The binder covers a largely helical surface of a bacterial disulfide oxidoreductase, spanning a mostly nonpolar patch and a neighboring helix rich in charged side chains. It is an antibody Fv, numbered sequentially along each chain.

Target sequence: MKIEKNMTIAQLIQSRPESVSVLLGNGMGCIGCPASQAETIEQASLVHGIDLERLMKELKDNSDEGAAE

Starting design: VH: QVQLVQSGAEVKETGESLNISCKVSGNRSKYISISWVRQMPGNGLEWMGRISINYGTINYRPSFQGHVTISADKSTSTAYLQWRSLKASDTAMYYCARESVLKPDRPGRGFGLGIWGQGTMVTVSS VL: EIVMTQSPLTLPVTPGAPASISCRSSQSLYILGLLDLLDWYLQKPGQSPQLLIYLGSNRASGVPDRFSGSGSGTDFTLKISRVEAEDVGVYYCMQLLSGLDFGQGTRLEIK

Modelled complex:
Amino acid sequence: MKIEKNMTIAQLIQSRPESVSVLLGNGMGCIGCPASQAETIEQASLVHGIDLERLMKELKDNSDEGAAE
Amino acid sequence: QVQLVQSGAEVKETGESLNISCKVSGNRSKYISISWVRQMPGNGLEWMGRISINYGTINYRPSFQGHVTISADKSTSTAYLQWRSLKASDTAMYYCARESVLKPDRPGRGFGLGIWGQGTMVTVSS
Amino acid sequence: EIVMTQSPLTLPVTPGAPASISCRSSQSLYILGLLDLLDWYLQKPGQSPQLLIYLGSNRASGVPDRFSGSGSGTDFTLKISRVEAEDVGVYYCMQLLSGLDFGQGTRLEIK
């Protein structure tokens, strides 16, 4: 399953639990709050002031979509 | 296999600076998150903070913020832990650990601090 | 920061007997109705820590079946069905919800 900016944080974690590490490493508080978990990756990046392209790249590089080198 | 190789043991005096390193070798991922963990003599494990080597994103445990500096060199895949002025209470074993990067050949495998360095013993005398 | 409390702090065990270690967190680690953000680590004498159990109940690669994790929310248990000599060391739980906090450790000893 591809990581897309319109996925919610909940969908991301459900399909790719390894993404929790990236979210926490960026200081995102979405893990413990159901309302934040319903935000898309794009919405969450705006709330936390994180560059969306950077966040998407981190998420993909951490997952199988980033492929081991 | 991915390995974390730390710099060697250090014997220092109070007031001296110190920079210890954690080099990632055999890296298979573009995302590398390294945590530093302190273990004072006879005590348990204490997380100090983490850094994403390729992106520079840093999180500190609040009690360590301002007391140590965590940094990285992307070109060498190396994380650093630095003190500007050591105290005797900084005497401890320091580990680096990489958060597990899951590979999809088996869903739900490794998460958390899956790969650890060998540790760097730091001894600070007055 | 989340306070992680382990009990017992020292656990003497006869070889072959079961062992059980409790870990409690000051707030729930259960998110999305799916994940408990809790790991277990073992530090054998003279060695670096190693991951045993991740996300409450999943064994890390190479960890024997005799190790199991259970519990949810604020209460977690690590069980060893039959303790072997190689299991000696200090066991730590660790939360991943808000920074990383370790429990104080449980030292498992063969008596």

The heavy chain lies along the charged helix, from target Arg54 to Asn62, while light-chain leucines meet target Ile13, Val20 and Ile31. All structures and binding effects described here are predicted by computation and have not been measured.

## Heavy-chain position 29

Heavy-chain S29F increases predicted affinity over the starting design. In this CDR-H1 position, serine only grazes target Asp61, and phenylalanine makes no persistent target contact, so the contacts leave the gain unexplained. This variant becomes the current lead.

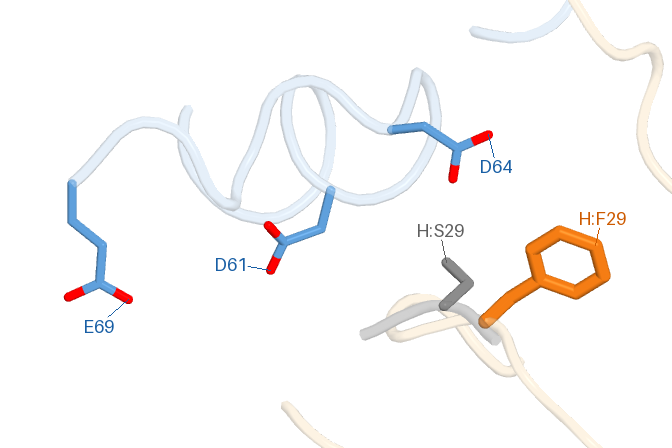
Heavy-chain S29F near target Asp61, Asp64 and Glu69, with the old side chain gray, the new one orange and target residues blue. Here and below, any dashes link polar atoms that lie close in one sampled model; the text follows the consensus of the predictions, so the two can differ.

## Phenylalanine at heavy-chain 55

Heavy-chain Y55F is predicted to diminish binding sharply. Tyr55 of CDR-H2 rests against target Arg54, Lys57 and Glu58 and hydrogen-bonds to Asp61. Phenylalanine lacks only the hydroxyl, yet the variant has no reliable binding orientation, suggesting that this hydrogen bond helps anchor the complex.

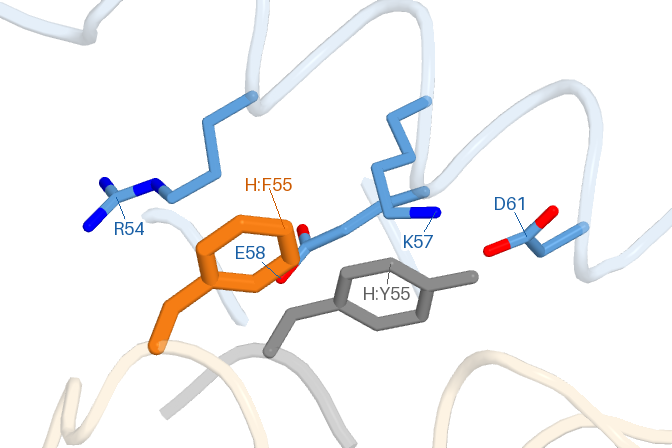
Heavy-chain Y55F with target Arg54, Lys57, Glu58 and Asp61.

## Aspartate at heavy-chain 55

With heavy-chain Y55D, predicted affinity decreases greatly, and the complex cannot be modelled with confidence. Aspartate might seem suited to target Arg54 and Lys57, but it gives up the ring's packing and brings negative charge toward Glu58 and Asp61. Polarity alone apparently cannot replace tyrosine.

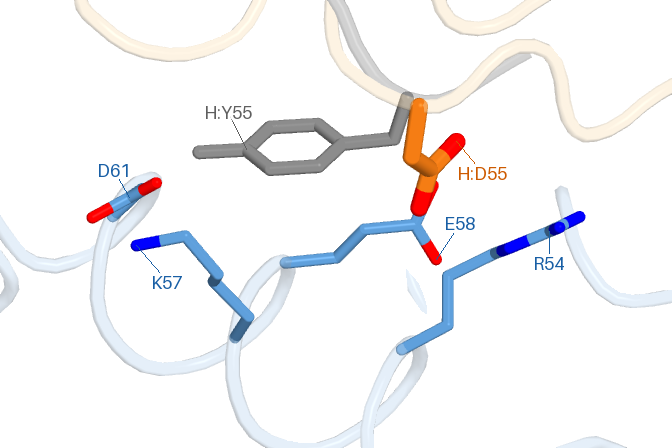
Heavy-chain Y55D, overlaid on the earlier pose, with target Arg54, Lys57, Glu58 and Asp61.

## Heavy-chain position 52

Heavy-chain S52Y comes out far behind in the prediction. Ser52 of CDR-H2 hydrogen-bonds to target Glu58, whereas the tyrosine variant finds no dependable pose. The large ring probably crowds a space that fits a small hydroxyl side chain.

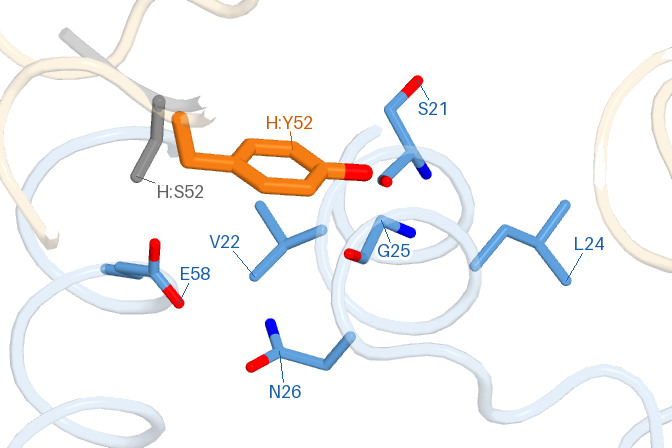
Heavy-chain S52Y, overlaid on the earlier pose, with target Val22, Gly25, Asn26 and Glu58.

## Heavy-chain positions 31, 55 and 59

Predicted affinity decreases steeply for heavy-chain Y31R/Y55F/N59Q. In the current lead, Tyr31 of CDR-H1 contacts target Val22, Glu58, Asp61 and Asn62, and Asn59 of CDR-H2 lies against Gly25. The variant's placement is uncertain. Y55F is damaging enough alone, so the other substitutions cannot be judged.

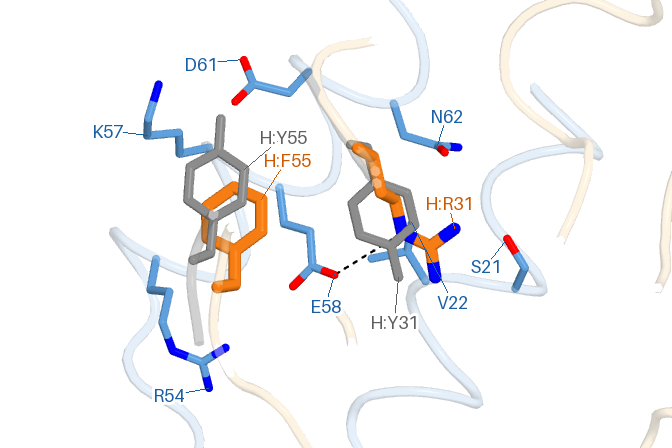
Heavy-chain Y31R and Y55F with target Val22, Arg54, Glu58 and Asp61.

## Heavy-chain position 57

Heavy-chain T57D is predicted to diminish binding severely. Thr57 of CDR-H2 touches target Asn26 and hydrogen-bonds to Glu58, but aspartate yields no trustworthy complex. Replacing a hydrogen-bond donor with a carboxylate likely turns attraction to Glu58 into repulsion.

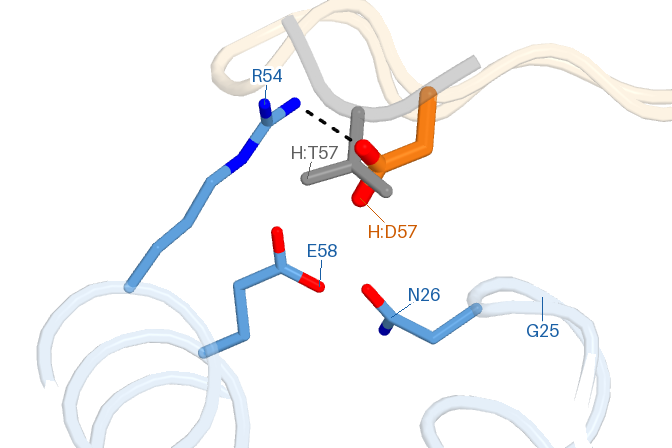
Heavy-chain T57D with target Asn26, Arg54 and Glu58.

## Heavy-chain positions 55, 59 and 101

The prediction puts heavy-chain Y55K/N59H/V101T far behind, with no well-defined pose. Besides Tyr55 and Asn59, this variant replaces Val101 of CDR-H3, which only brushes target Asn62. Lysine could complement target Glu58 and Asp61, but would also approach Arg54 and Lys57. Losing Tyr55 is a plausible cause, though not isolated here.

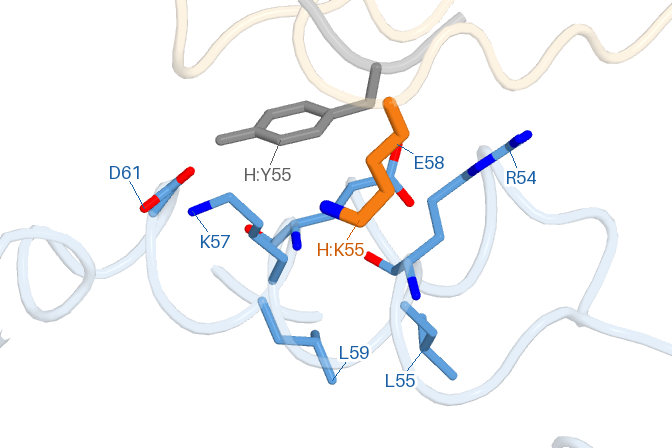
Heavy-chain Y55K, overlaid on the earlier pose, with target Arg54, Lys57, Glu58 and Asp61.

## Light-chain positions 37 and 97

Light-chain L37M/L97D decreases predicted affinity. Met37 in CDR-L1 retains leucine's contact with target Val20. In CDR-L3, Asp97 trades packing against target Ile31 for a hydrogen bond to the Gly32 backbone, and heavy-chain Lys30 gains contact with target Glu69. The lost hydrophobic contact may outweigh these gains, although either substitution could contribute.

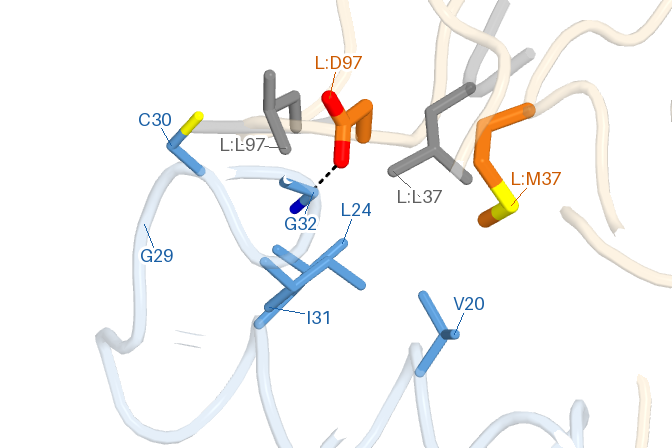
Light-chain L97D and L37M with target Val20, Ile31 and Gly32.

## Heavy-chain 31 and 99, light-chain 37

Heavy-chain Y31N/E99N with light-chain L37F is predicted to diminish binding greatly. Asparagine lacks the broad surface that Tyr31 lays against the target, Glu99 of CDR-H3 had only grazed target Ser21, and phenylalanine adds bulk where Leu37 met target Val20. No credible pose emerges to separate these effects.

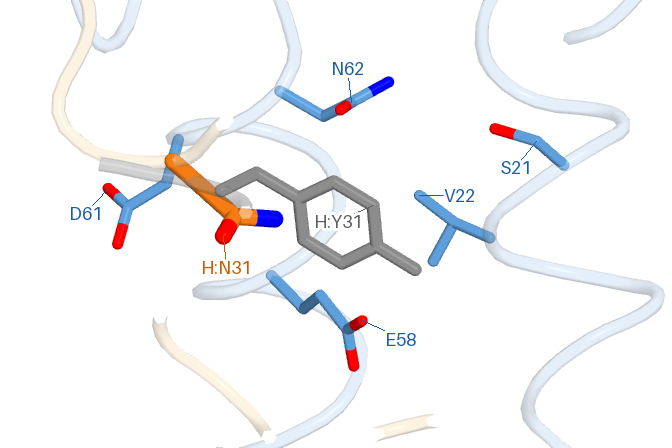
Heavy-chain Y31N with target Val22, Glu58, Asp61 and Asn62.

## Light-chain position 31

Light-chain I31G comes out behind in the prediction. This CDR-L1 isoleucine only skims target Val20, Gly32 and Gln37, and glycine still skims the latter two, but the pose shifts. Light-chain Leu32 moves from target Ala10 and Gln37 to Val20 and Ile31, while heavy-chain Arg50 loses its hydrogen bond to the target Ser21 backbone. The isoleucine may hold its loop in shape.

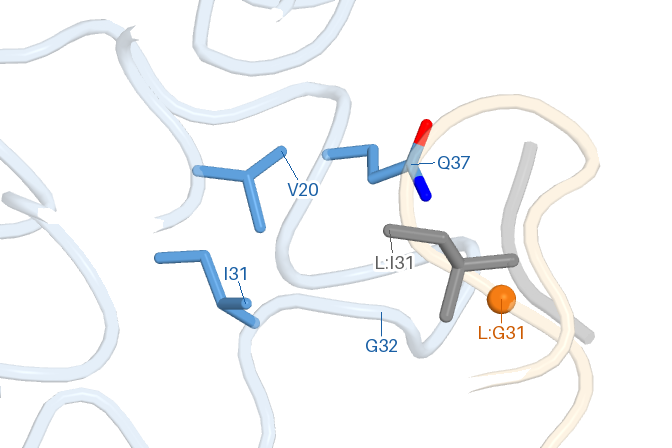
Light-chain I31G with target Val20, Ile31, Gly32 and Gln37.

## Heavy-chain 30 and 31, light-chain 96

For heavy-chain K30Y/Y31L with light-chain L96M, predicted affinity decreases substantially. Tyr30 keeps the contact with target Asp61, and Met96, like leucine, scarcely reaches target Leu24. Leu31 retains target Glu58 and Asn62 but loses Val22 and Asp61. Heavy-chain Ser52 and Thr57 also lose their hydrogen bonds to Glu58, and Arg50 switches from the target backbone at Ser21 to Leu24.

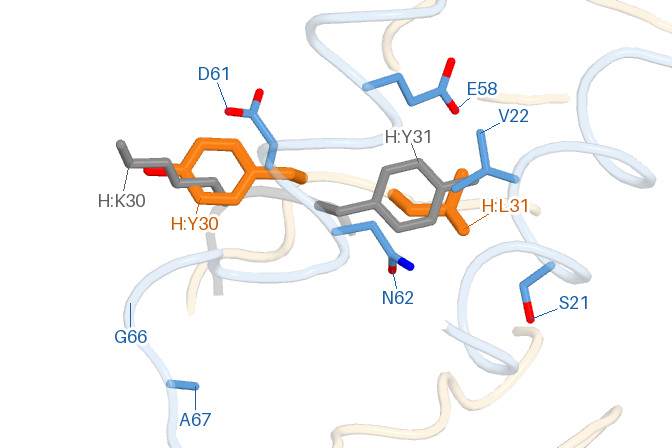
Heavy-chain Y31L and K30Y with target Val22, Glu58, Asp61 and Asn62.

## Heavy-chain positions 31 and 111

Heavy-chain Y31L/F111Y falls far behind in the prediction. In CDR-H3, Tyr111 leaves target Val20 to touch Ser21 and hydrogen-bond to its backbone. Leu31 again loses target Val22 and Asp61, and the same Arg50, Ser52 and Thr57 hydrogen bonds disappear. Both variants share Y31L, so Tyr31 probably supports this network, though neither tests it alone.

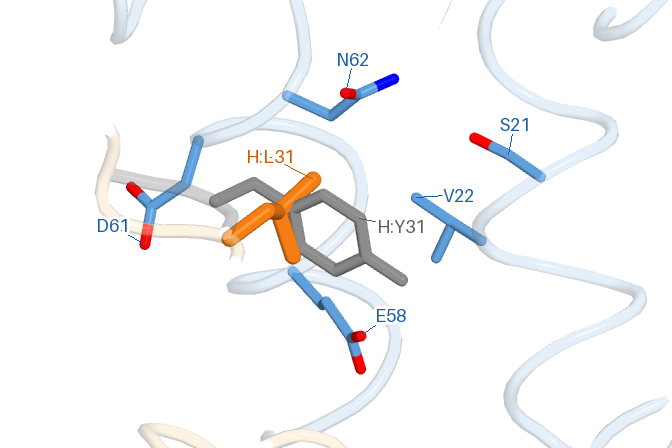
Heavy-chain Y31L with target Val22, Glu58, Asp61 and Asn62.

## Tyrosine at heavy-chain 29

Heavy-chain F29Y is predicted to diminish binding. Tyrosine contacts target Ala67, whereas phenylalanine has no steady partner, so the contacts do not explain the decline. Phe29 stays in the current lead.

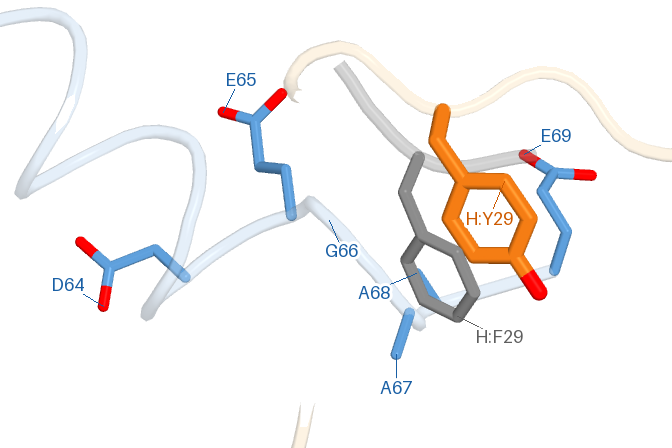
Heavy-chain F29Y with target Glu65, Gly66 and Ala67.

## Heavy-chain positions 107 and 111

Heavy-chain P107G/F111W is predicted to boost binding. Neither proline nor glycine at 107 steadily touches the target. Where Phe111 met target Val20, tryptophan spreads across Pro17, Glu18, Val20 and Ser21. Heavy-chain Phe29, Thr57 and Val101 also gain contacts, although light-chain Leu37 loses target Val20. The larger ring plausibly covers this patch better, but glycine may help by relaxing CDR-H3. Both substitutions join the current lead.

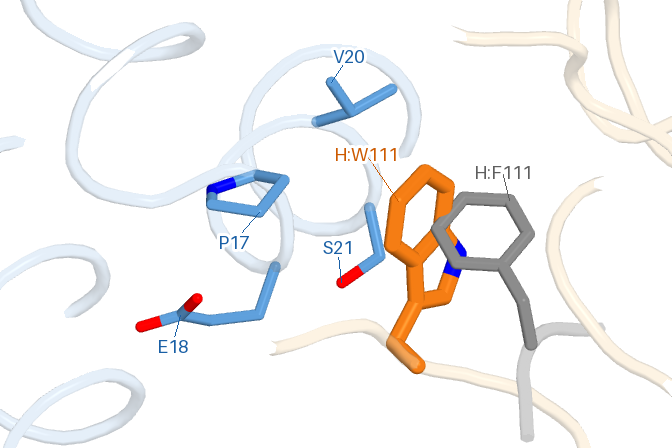
Heavy-chain F111W with target Pro17, Glu18, Val20 and Ser21.

## Heavy-chain 109 and 114, light-chain 100

Predicted affinity increases with heavy-chain R109K/G114D and light-chain L100P. Lys109 of CDR-H3 gives up arginine's salt bridge to target Glu18, contact with Pro17 and hydrogen bond to the Ser63 backbone. It lies against Glu18 and Gly66, still near the like charge of Arg16. Positions 114 and 100 make no steady target contact before or after.

Elsewhere, heavy-chain Asn59 gains a hydrogen bond to the target Leu24 backbone, and light-chain Leu37 regains target Val20. The benefit may be indirect and cannot be assigned to one substitution. All three are kept.

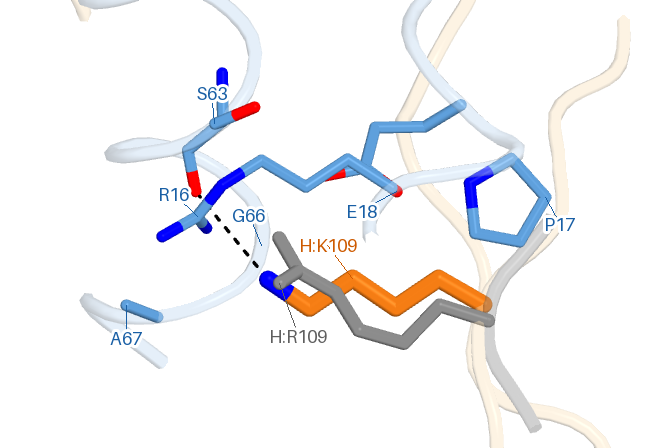
Heavy-chain R109K with target Arg16, Glu18, Ser63 and Gly66.

## The resulting design

The best design carries heavy-chain S29F/P107G/R109K/F111W/G114D and light-chain L100P. It comes out far ahead of the start in the prediction, with a confidently modelled interface.

Final design: VH: QVQLVQSGAEVKETGESLNISCKVSGNRFKYISISWVRQMPGNGLEWMGRISINYGTINYRPSFQGHVTISADKSTSTAYLQWRSLKASDTAMYYCARESVLKPDRGGKGWGLDIWGQGTMVTVSS VL: EIVMTQSPLTLPVTPGAPASISCRSSQSLYILGLLDLLDWYLQKPGQSPQLLIYLGSNRASGVPDRFSGSGSGTDFTLKISRVEAEDVGVYYCMQLLSGPDFGQGTRLEIK

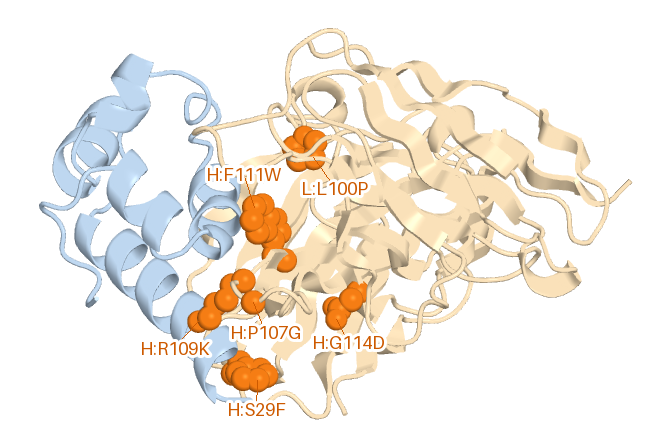
The final complex, with the target pale blue, the binder pale orange and side chains that differ from the start as orange spheres.

On the target's charged helix, the predictions favor aromatic surfaces combined with neutral hydrogen-bond donors: heavy-chain Tyr31 and Tyr55 against target Glu58 and Asp61, and small hydroxyl side chains at heavy-chain 52 and 57 bonding to Glu58. Around target Pro17 and Val20, they favor a broad ring, heavy-chain Trp111, introduced together with Gly107. Light-chain leucines 32, 37 and 97 cover the nonpolar patch, while light-chain Ile31 and heavy-chain Phe29 are preferred despite little direct contact.

The predictions argue against replacing either heavy-chain tyrosine, adding bulk at heavy-chain 52, placing aspartate beside target Glu58 and, more tentatively, trading packing on target Ile31 for a polar contact.